Q: The target is bacterial D-alanine--D-alanine ligase: MNPSNQIAVIFGGDWGEREVSICSARAVIDWLVEAKYDPIPVRWDECGWFICTTPDDLEELSGAELSDPIAVLQSLSRDNVDVVFNCLHGGAGEDGTLAAILTLFRMAHTGAGVAGGAVSACKITFRQRMRGIGLRVPTGAVVHQEVWGRHRRDVLAGVDREIHYPCIVKYPQGGSSEGVSDANDEKELIEEIDKIFEFSQLALVEKMIVGREISVPCLGGRQGVLPQILQPVEIVLPPGERIFSNELKYGDHKAICPAVLDPELWHELAREVRQMHLELQLGTASRTDLILDEENNPIYLETNTVPGMTKDSLLPFCASKTGINGPDLVRKMVDIAVHEHLVRHSGAASAS

The starting minibinder is: MPEFLKNVKDNPEDINHYFVENFIYDFVHYIRLGEEEEVEEMKEEFADLPEEFREKVLELFEENIEVYAEDYKEELEEIGVTAEDILDMFRS

A model of the two together, with the target as the first chain:
């Protein structure tokens, strides 16, 4: 931790979660100031990065000149700013890309490291890893574009036999339910797979799970301490909706916090989410989405390692309900990030 | 002073088993990490709560004590206490 308590807050991005990222950065900056840090806002824009110097720079590029990302990071490094609060939701902010760059600059950062980001940002690798640690995911199949072109009948027969209709068709690397749709029959399945192959070589087809949609926020542990599970949230879809779509996630929906769960069910769920957070190396914080099926079995859908940090976002909201206010939350997240950085750099890589 | 209990004072309706789980989490791990000042601050903050808040937390802890003993089994063994020992620390 540098002596000045300076923390770079990186936000923006040039992908679909840009506006949420800006709102998160605003809240995080305020909380960091209240927690006695000195935040340095760093905006990622379409044409480069820049260090914000006025409040208006958070919303617009009034007079700012964009710089090469490397030049910005070098400037921060020269000023001994070596702690980053990551507010880049999705994309390069969450898939390990930013983590890799910051690691090369020897900067502590919130979010997951490279391994955790890469595993969690892709729904295919997420589900494969979850099965590998014995946690439930929907029955599903990965469809390769080349196999689809050559052996479509076999793919369709396999889906009908093993997954059944209705099913869910997913773009594996989409955030905020981007590229998630249902298919009620073979014709709809073909249509949805073809749409995904316009911009992906992989599609994921999963059994539709009927049940309660739950989201569980988690803070990482430090010094060998277990991750801290915050209270669960239930997402109530509008009547007739079967998918928590992108429009619903950032629009008009109902969330119940805390979700009403029997204590024994909650404790089992908390144990599984802790296991997931550790085994997948999810880092500073995670928000894990799951469905409790009709028998109250948790069926895991995805996890986010750079969850929203706006004042109305699920992680800060759930934290406040357990007595962790915004300033304390960002302090905990910075502490976790710094600890993970020190462990990563003190570890003997040759011992493996 | 830990901020953990601040919202309990303002919102008694928020005392539930999720809140108690996070309270126990912090307490067990402060002991495990040797954070004696934080442990004593948590005891003092709890003692300063209104009686109805303290009774609610203790009730929920007691109702779930076997679950906590299982959830934190390794940590409790490492620090040499039982879940009941922790409950007793907050009864005084």
């Amino acid at each position: 931790m540098n002596p000045s308590n300076q923390i770079a807050v990186i936000f923006g991005g040039d992908w679909g979660e840009r506006e949420v990222s800006i709102c998160s950065a605003r809240a995080v900056i305020d909380w960091l100031v209240e927690a006695k840090y000195d935040p340095i806002p760093v905006r990622w824009d379409e044409c480069g990065w820049f260090i914000c110097t006025t409040p208006d720079d958070l919303e617009e590029l009034s007079g700012a000149e964009l710089s090469d990302p490397i030049a910005v990071l070098q400037s921060l490094s020269r000023d001994n700013v070596d702690v980053v609060f990551n507010c880049l939701h999705g994309g390069a902010g969450e898939d390990g890309t930013l983590a890799a760059i910051l690691t090369l600059f020897r900067m502590a950062h919130t979010g997951a490291g490279v391994a955790g980001g890469a595993v969690s940002a892709c729904k295919i690798t997420f589900r494969q890893r979850m099965r590998g640690i014995g946690l439930r995911v929907p029955t599903g199949a990965v469809v390769h574009q080349e196999v689809w072109g050559r052996h479509r009948r076999d793919v369709l027969a396999g889906v009908d036999r093993e997954i059944h209709y209705p099913c869910i068709v997913k773009y594996p690397q989409g955030g905020s339910s981007e590229g998630v749709s249902d298919a009620n029959d073979e014709k709809e399945l073909i249509e949805e797979i073809d749409k995904i192959f316009e911009f992906s070589q992989l599609a994921l087809v999963e059994k539709m799970i009927v049940g309660r949609e739950i989201s569980v926020p988690c803070l990482g542990g430090r010094q060998g301490v277990l991750p801290q599970i915050l209270q669960p949230v239930e997402i109530v879809l509008p009547p007739g909706e079967r998918i928590f779509s992108n429009e619903l996630k950032y629009g008009d929906h109902k969330a119940i916090c805390p979700a009403v769960l029997d204590p024994e069910l909650w404790h089992e769920l908390a144990r599984e989410v802790r296991q997931m957070h550790l085994e997948l190396q999810l880092g500073t914080a995670s928000r894990t989405d799951l469905i409790l099926d009709e028998e109250n079995n948790p069926i895991y859908l995805e996890t986010n390692t750079v969850p929203g940090m706006t004042k109305d976002s699920l992680l800060p909201f759930c934290a406040s309900k357990t007595g962790i206010n915004g300033p304390d939350l960002v302090r905990k997240m910075v502490d976790i990030a710094v600890h993970e950085h020190l462990v990563r750099h003190s570890g003997a890589a040759s011992a493996s | 002073m830990p901020e953990f209990l601040k919202n309990v004072k303002d919102n008694p309706e928020d005392i539930n088993h999720y809140f108690v789980e996070n309270f126990i989490y912090d307490f067990v791990h402060y002991i495990r990490l040797g954070e004696e000042e934080e442990v004593e601050e948590m005891k003092e903050e709890f003692a300063d709560l209104p009686e109805e808040f303290r009774e609610k937390v203790l009730e929920l802890f007691e109702e779930n004590i076997e679950v906590y003993a299982e959830d934190y089994k390794e940590e409790l063994e490492e620090i040499g206490v039982t879940a009941e020992d922790i409950l007793d620390m907050f009864r005084s």

A: All structures and binding effects discussed here are predicted by computation, not measured.

Q: What does the binder replacement L33P do?

A: Predicted affinity is about the same, so the starting design remains the template, the best design so far. In helix 2, L33 rests against target Q223 and V225, whereas proline finds no steady partner. The binder also loses polar links to target G224 and R274, suggesting that these contacts contribute little.

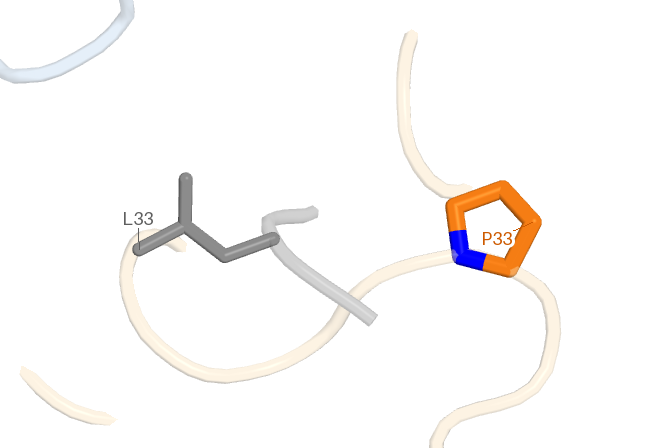
L33P, with the old binder laid onto the new pose, the old side chain gray and the new orange; target residues, blue in close-ups, are too distant to be drawn here. Each close-up shows one of several predicted models, with close polar atoms joined by dashes; the description keeps to bonds found in a majority of the models.

Q: What about Y18R?

A: It ranks lower. Binder Y18, in helix 2, lies against target Q231, P232, P258 and W266 and hydrogen-bonds to the backbone of A259 and L261. The variant cannot be placed reliably, so its contacts are unknown, but a flexible, charged chain probably suits those proline and tryptophan rings poorly.

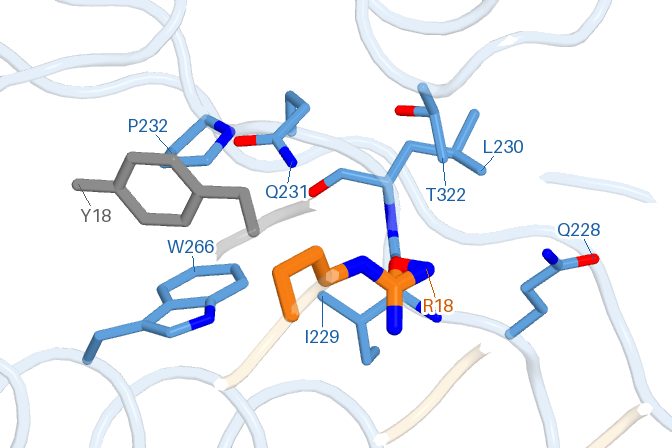
Y18R with target residues including Q231, P232 and W266.

Q: How does H29F fare?

A: It ranks about level, and the template keeps histidine. This helix 2 residue touches target V225; phenylalanine retains that contact and also reaches R222. Elsewhere, the binder gains salt bridges to target K332 and R274 but gives up other contacts, with no clear net benefit.

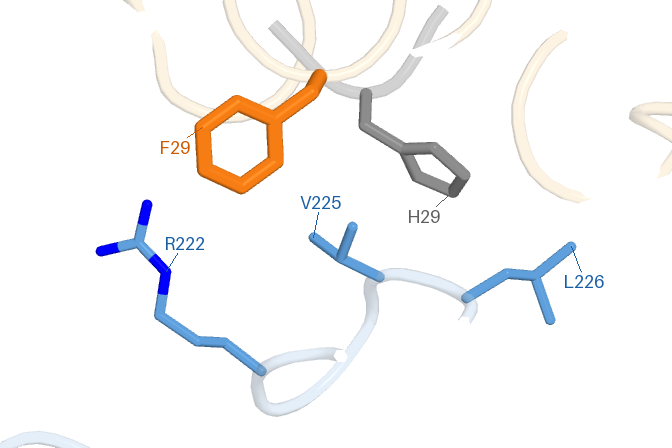
H29F beside target R222, V225 and L226.

Q: And Y25L, a turn earlier on that helix?

A: Predicted binding is far weaker. Binder Y25 lies along target L226, P227 and Q228, hydrogen-bonding to the backbone of L226 and Q228. No dependable pose emerges with leucine, which lacks both the broad ring and the hydroxyl that seem to fit this loop.

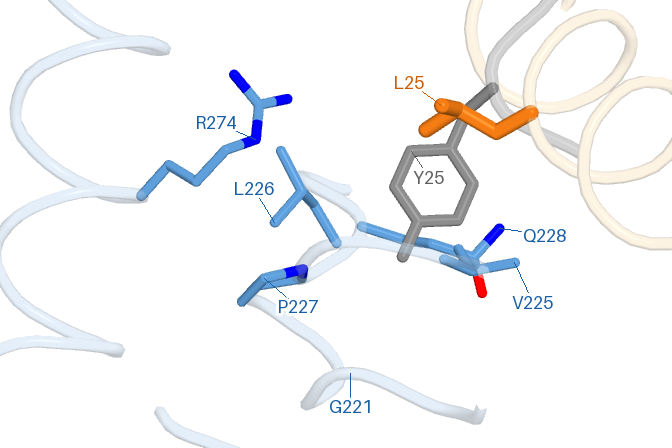
Y25L with the target loop around L226, P227 and Q228.

Q: What happens with N7F?

A: Predicted affinity increases, and N7F enters the template. In helix 1, asparagine hydrogen-bonds to the backbone of target S320 and touches G323. Phenylalanine trades that bond for contact across S320, K321 and G323, plausibly burying more surface. Other contacts shift too, as the binder gains links to target L226 and loses some to R274.

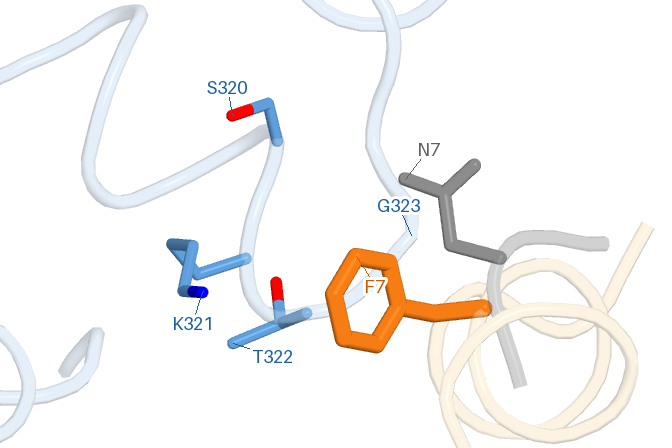
N7F next to target S320, K321, T322 and G323.

Q: How does Y18M compare with that template?

A: It underperforms in silico. Methionine still meets target Q231, P232 and W266, but loses tyrosine's contact with P258 and its backbone hydrogen bonds to A259 and L261. Hydrophobic bulk alone appears insufficient here, and the binder keeps Y18.

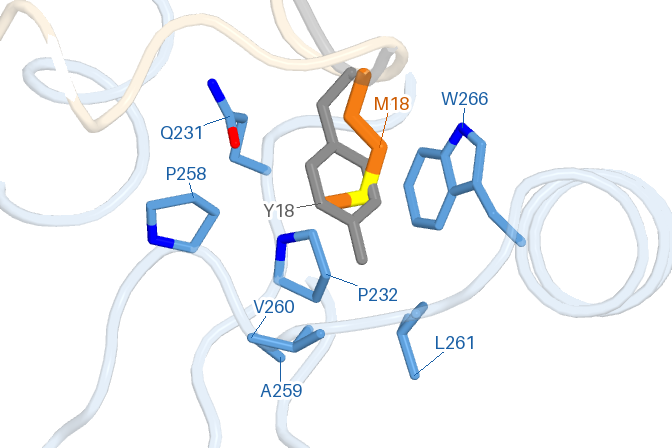
Y18M among target residues including Q231, P232, P258 and W266.

Q: What is the effect of V67Y?

A: This variant outperforms the template in silico and takes its place. Valine, in binder helix 4, reaches only target H267, while tyrosine extends over P263 and E264 as well. The larger side chain probably helps by covering more of that target helix.

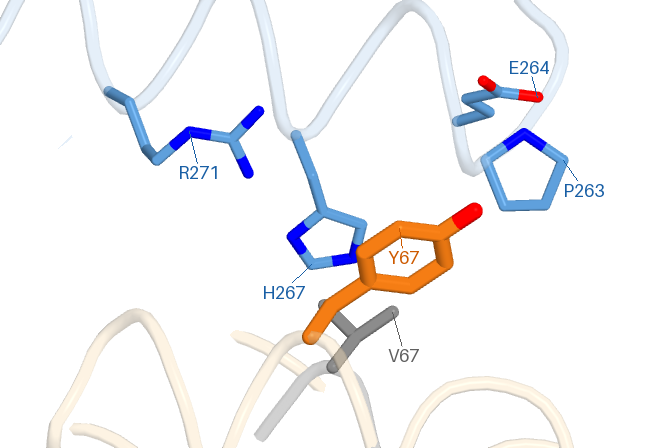
V67Y with target P263, E264, H267 and R271.

Q: Where does N16I rank?

A: Far lower. N16 sits in a binder loop and only grazes target Q231 and P258, and the variant's placement is too uncertain to interpret. The contacts do not explain such a large drop. One possibility is that the loop needs a backbone shape that asparagine adopts more readily than branched isoleucine.

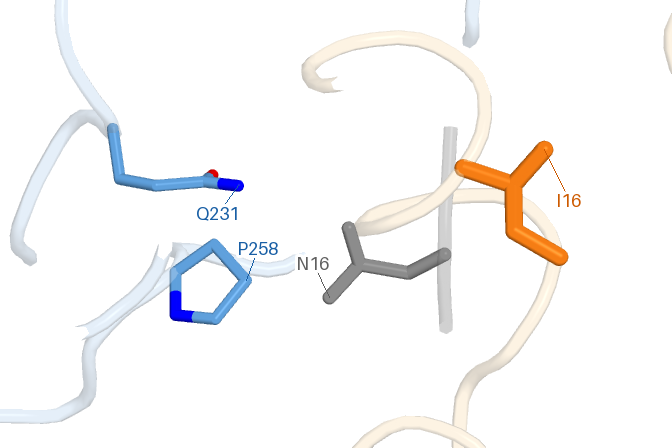
N16I near target Q231 and P258.

Q: Does R32H change anything?

A: Predicted binding is essentially unchanged, so the template keeps R32. At this helix 2 position, both residues touch target G224 and hydrogen-bond to its backbone. Arginine's length and charge therefore seem unnecessary for that contact.

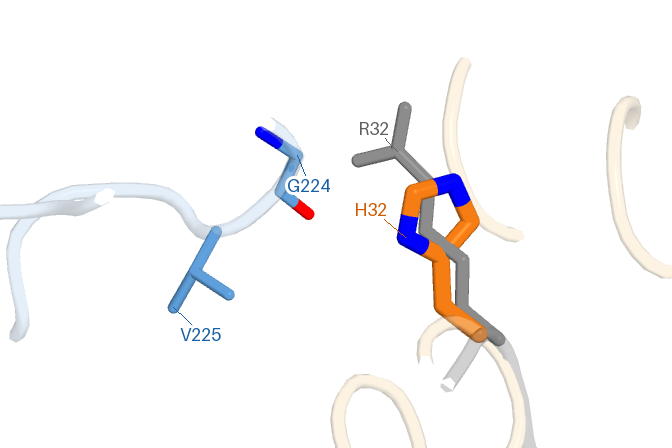
R32H alongside target G224 and V225.

Q: What does Y18T do?

A: Predicted affinity decreases. Threonine touches target Q231 and W266 and forms a hydrogen bond to W266, but no longer reaches P232, P258 or the backbone of A259 and L261. A hydroxyl on a short side chain apparently cannot stand in for one held at the end of a ring.

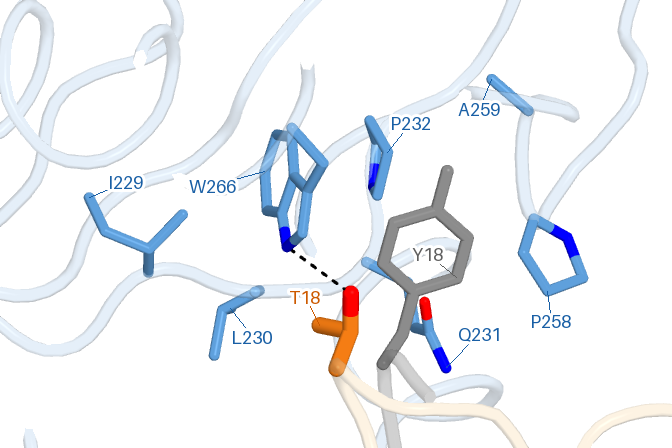
Y18T with target residues including Q231, P232, A259 and W266.

Q: And F7E?

A: Predicted binding is weaker, and F7 stays. In the current template, its ring covers target K321 and G323, whereas glutamate touches only G323. Despite its negative charge, glutamate forms no salt bridge with target K321, and binder D14 loses its own bridge to that lysine. This patch seems to favor ring contact over added charge.

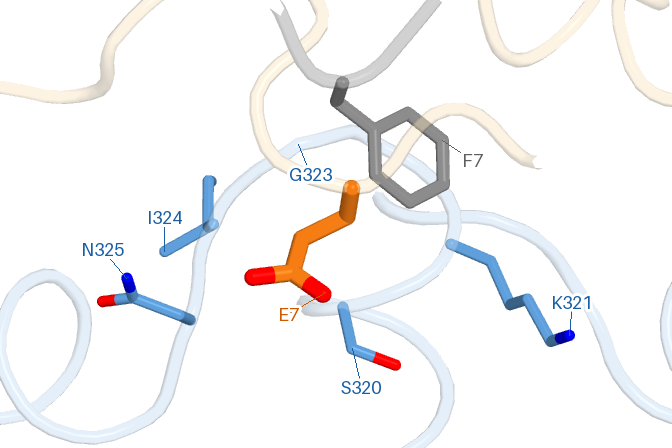
F7E with target residues including S320, K321 and G323.

Q: How does Y25L fare with F7 and Y67 in place?

A: It ranks lower than the template. This time the leucine can be placed: it touches target Q228 but loses tyrosine's contacts with L226 and P227, including the hydrogen bond to the L226 backbone. Both backgrounds thus favor tyrosine, though neither separates the ring's contribution from the hydroxyl's.

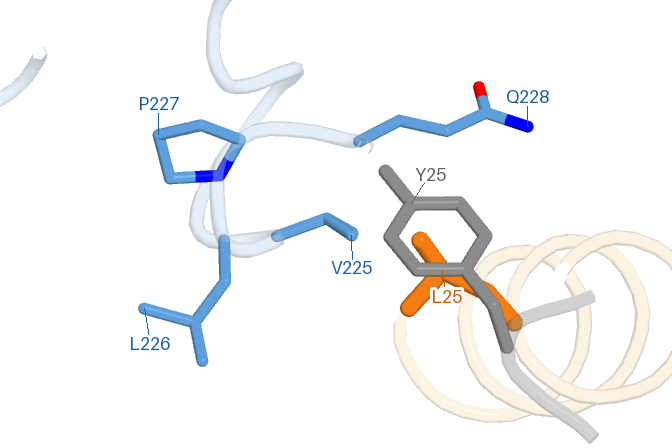
Y25L beside target V225, L226, P227 and Q228.

Q: What follows from D71P?

A: Predicted affinity is much lower. Binder D71, in helix 4, hydrogen-bonds to target H267 and forms a salt bridge with R271. Proline does neither and merely brushes target L226 and R274. It also lacks the backbone amide hydrogen that helps hold a helix together, so distortion may add to the cost of the lost polar contacts.

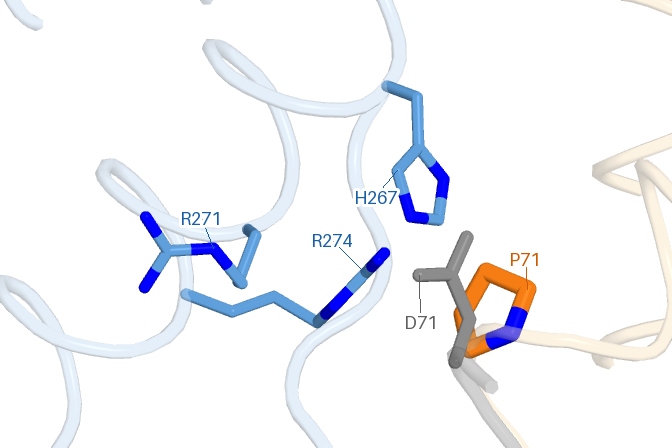
D71P with target H267, R271 and R274.

Q: What about Y67F?

A: The ranking hardly moves, and Y67 remains in the template. Phenylalanine covers the same target residues, P263, E264 and H267. Because this replacement removes only the hydroxyl, the advantage over valine probably comes from the aromatic ring.

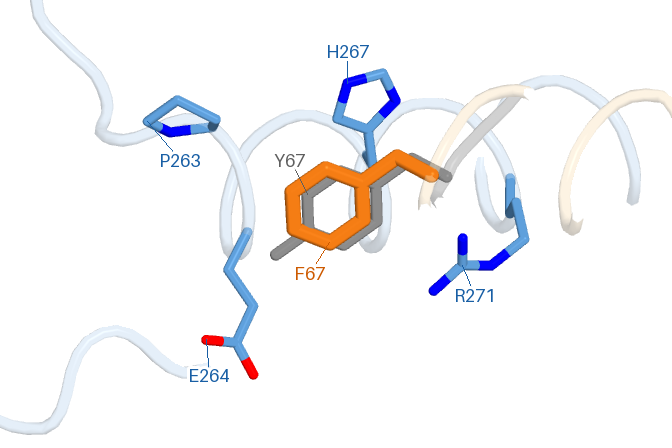
Y67F next to target P263, E264, H267 and R271.

Q: How does F4I compare?

A: It ranks higher and is carried forward. Phenylalanine at this helix 1 position makes no consistent contact with the target, while isoleucine settles against target T322. The smaller, branched side chain may fit better where the binder meets the end of that target helix.

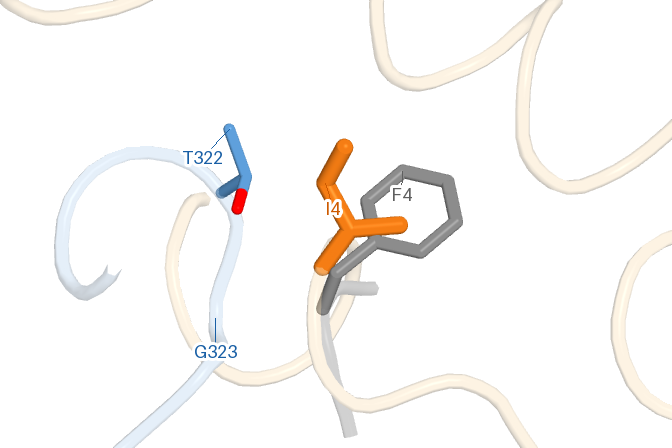
F4I near target T322 and G323.

Q: What happens with D26E?

A: The variant underperforms in silico, so the template keeps D26. Aspartate, in helix 2, only skims target Q228; the longer glutamate hydrogen-bonds to it and forms a salt bridge with K332. However, binder I4 loses its contact with target T322, and binder H29 its hydrogen bond to the target L226 backbone. Those losses may outweigh the new polar links, which must compete with water, even though binder E3 no longer sits close to the like-charged target D328.

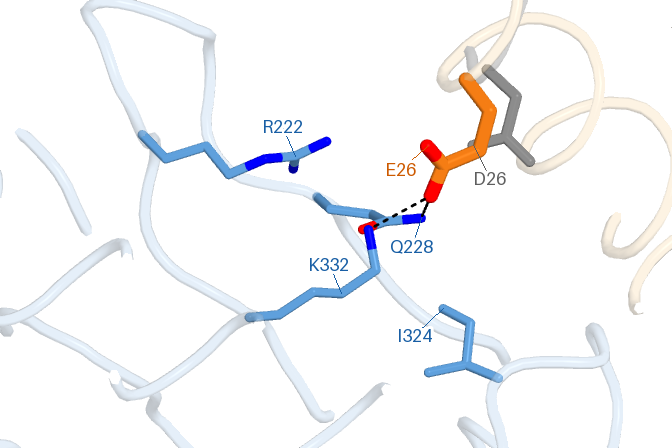
D26E with target R222, Q228, I324 and K332.

Q: Which design ranks highest overall?

A: The template carrying F4I, N7F and V67Y. Its predicted binding is far stronger than that of the starting design, and its interface is modelled with confidence. Its sequence is: MPEILKFVKDNPEDINHYFVENFIYDFVHYIRLGEEEEVEEMKEEFADLPEEFREKVLELFEENIEYYAEDYKEELEEIGVTAEDILDMFRS

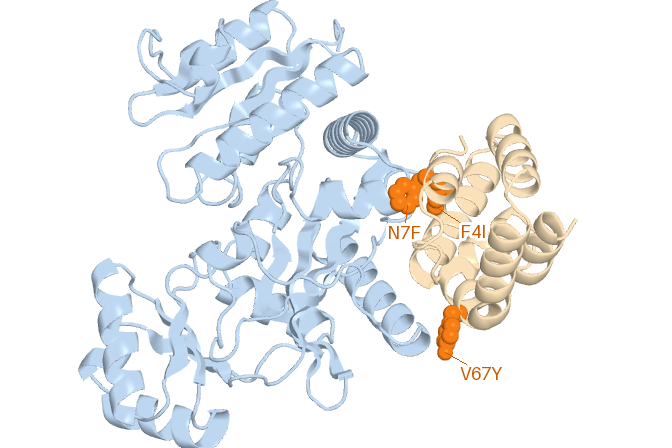
The whole final complex, with the target pale blue, the binder pale orange and the side chains changed by F4I, N7F and V67Y as orange spheres.

Q: What does this target want from a binder?

A: The predictions favor a central helix presenting tyrosines at binder positions 18 and 25, each combining ring contact with hydrogen bonding to the target backbone. Y18 fits among target P232, P258 and W266, while Y25 follows the target loop from L226 to Q228.

On the flanking helices, they favor nonpolar surface of suitable shape: isoleucine at binder position 4 against target T322, phenylalanine at 7 over target S320, K321 and G323, and either tyrosine or phenylalanine at 67 across target P263, E264 and H267. Binder positions 29, 32 and 33 tolerate the replacements tried.

They also favor keeping binder N16, D26 and D71, although each is compared with only one alternative. They disfavor the nonaromatic replacements tried at 18 and 25, glutamate at 7 or 26, isoleucine at 16 and proline at 71. An added salt bridge does not by itself ensure higher predicted affinity, so it is best weighed against what the rest of the interface gives up.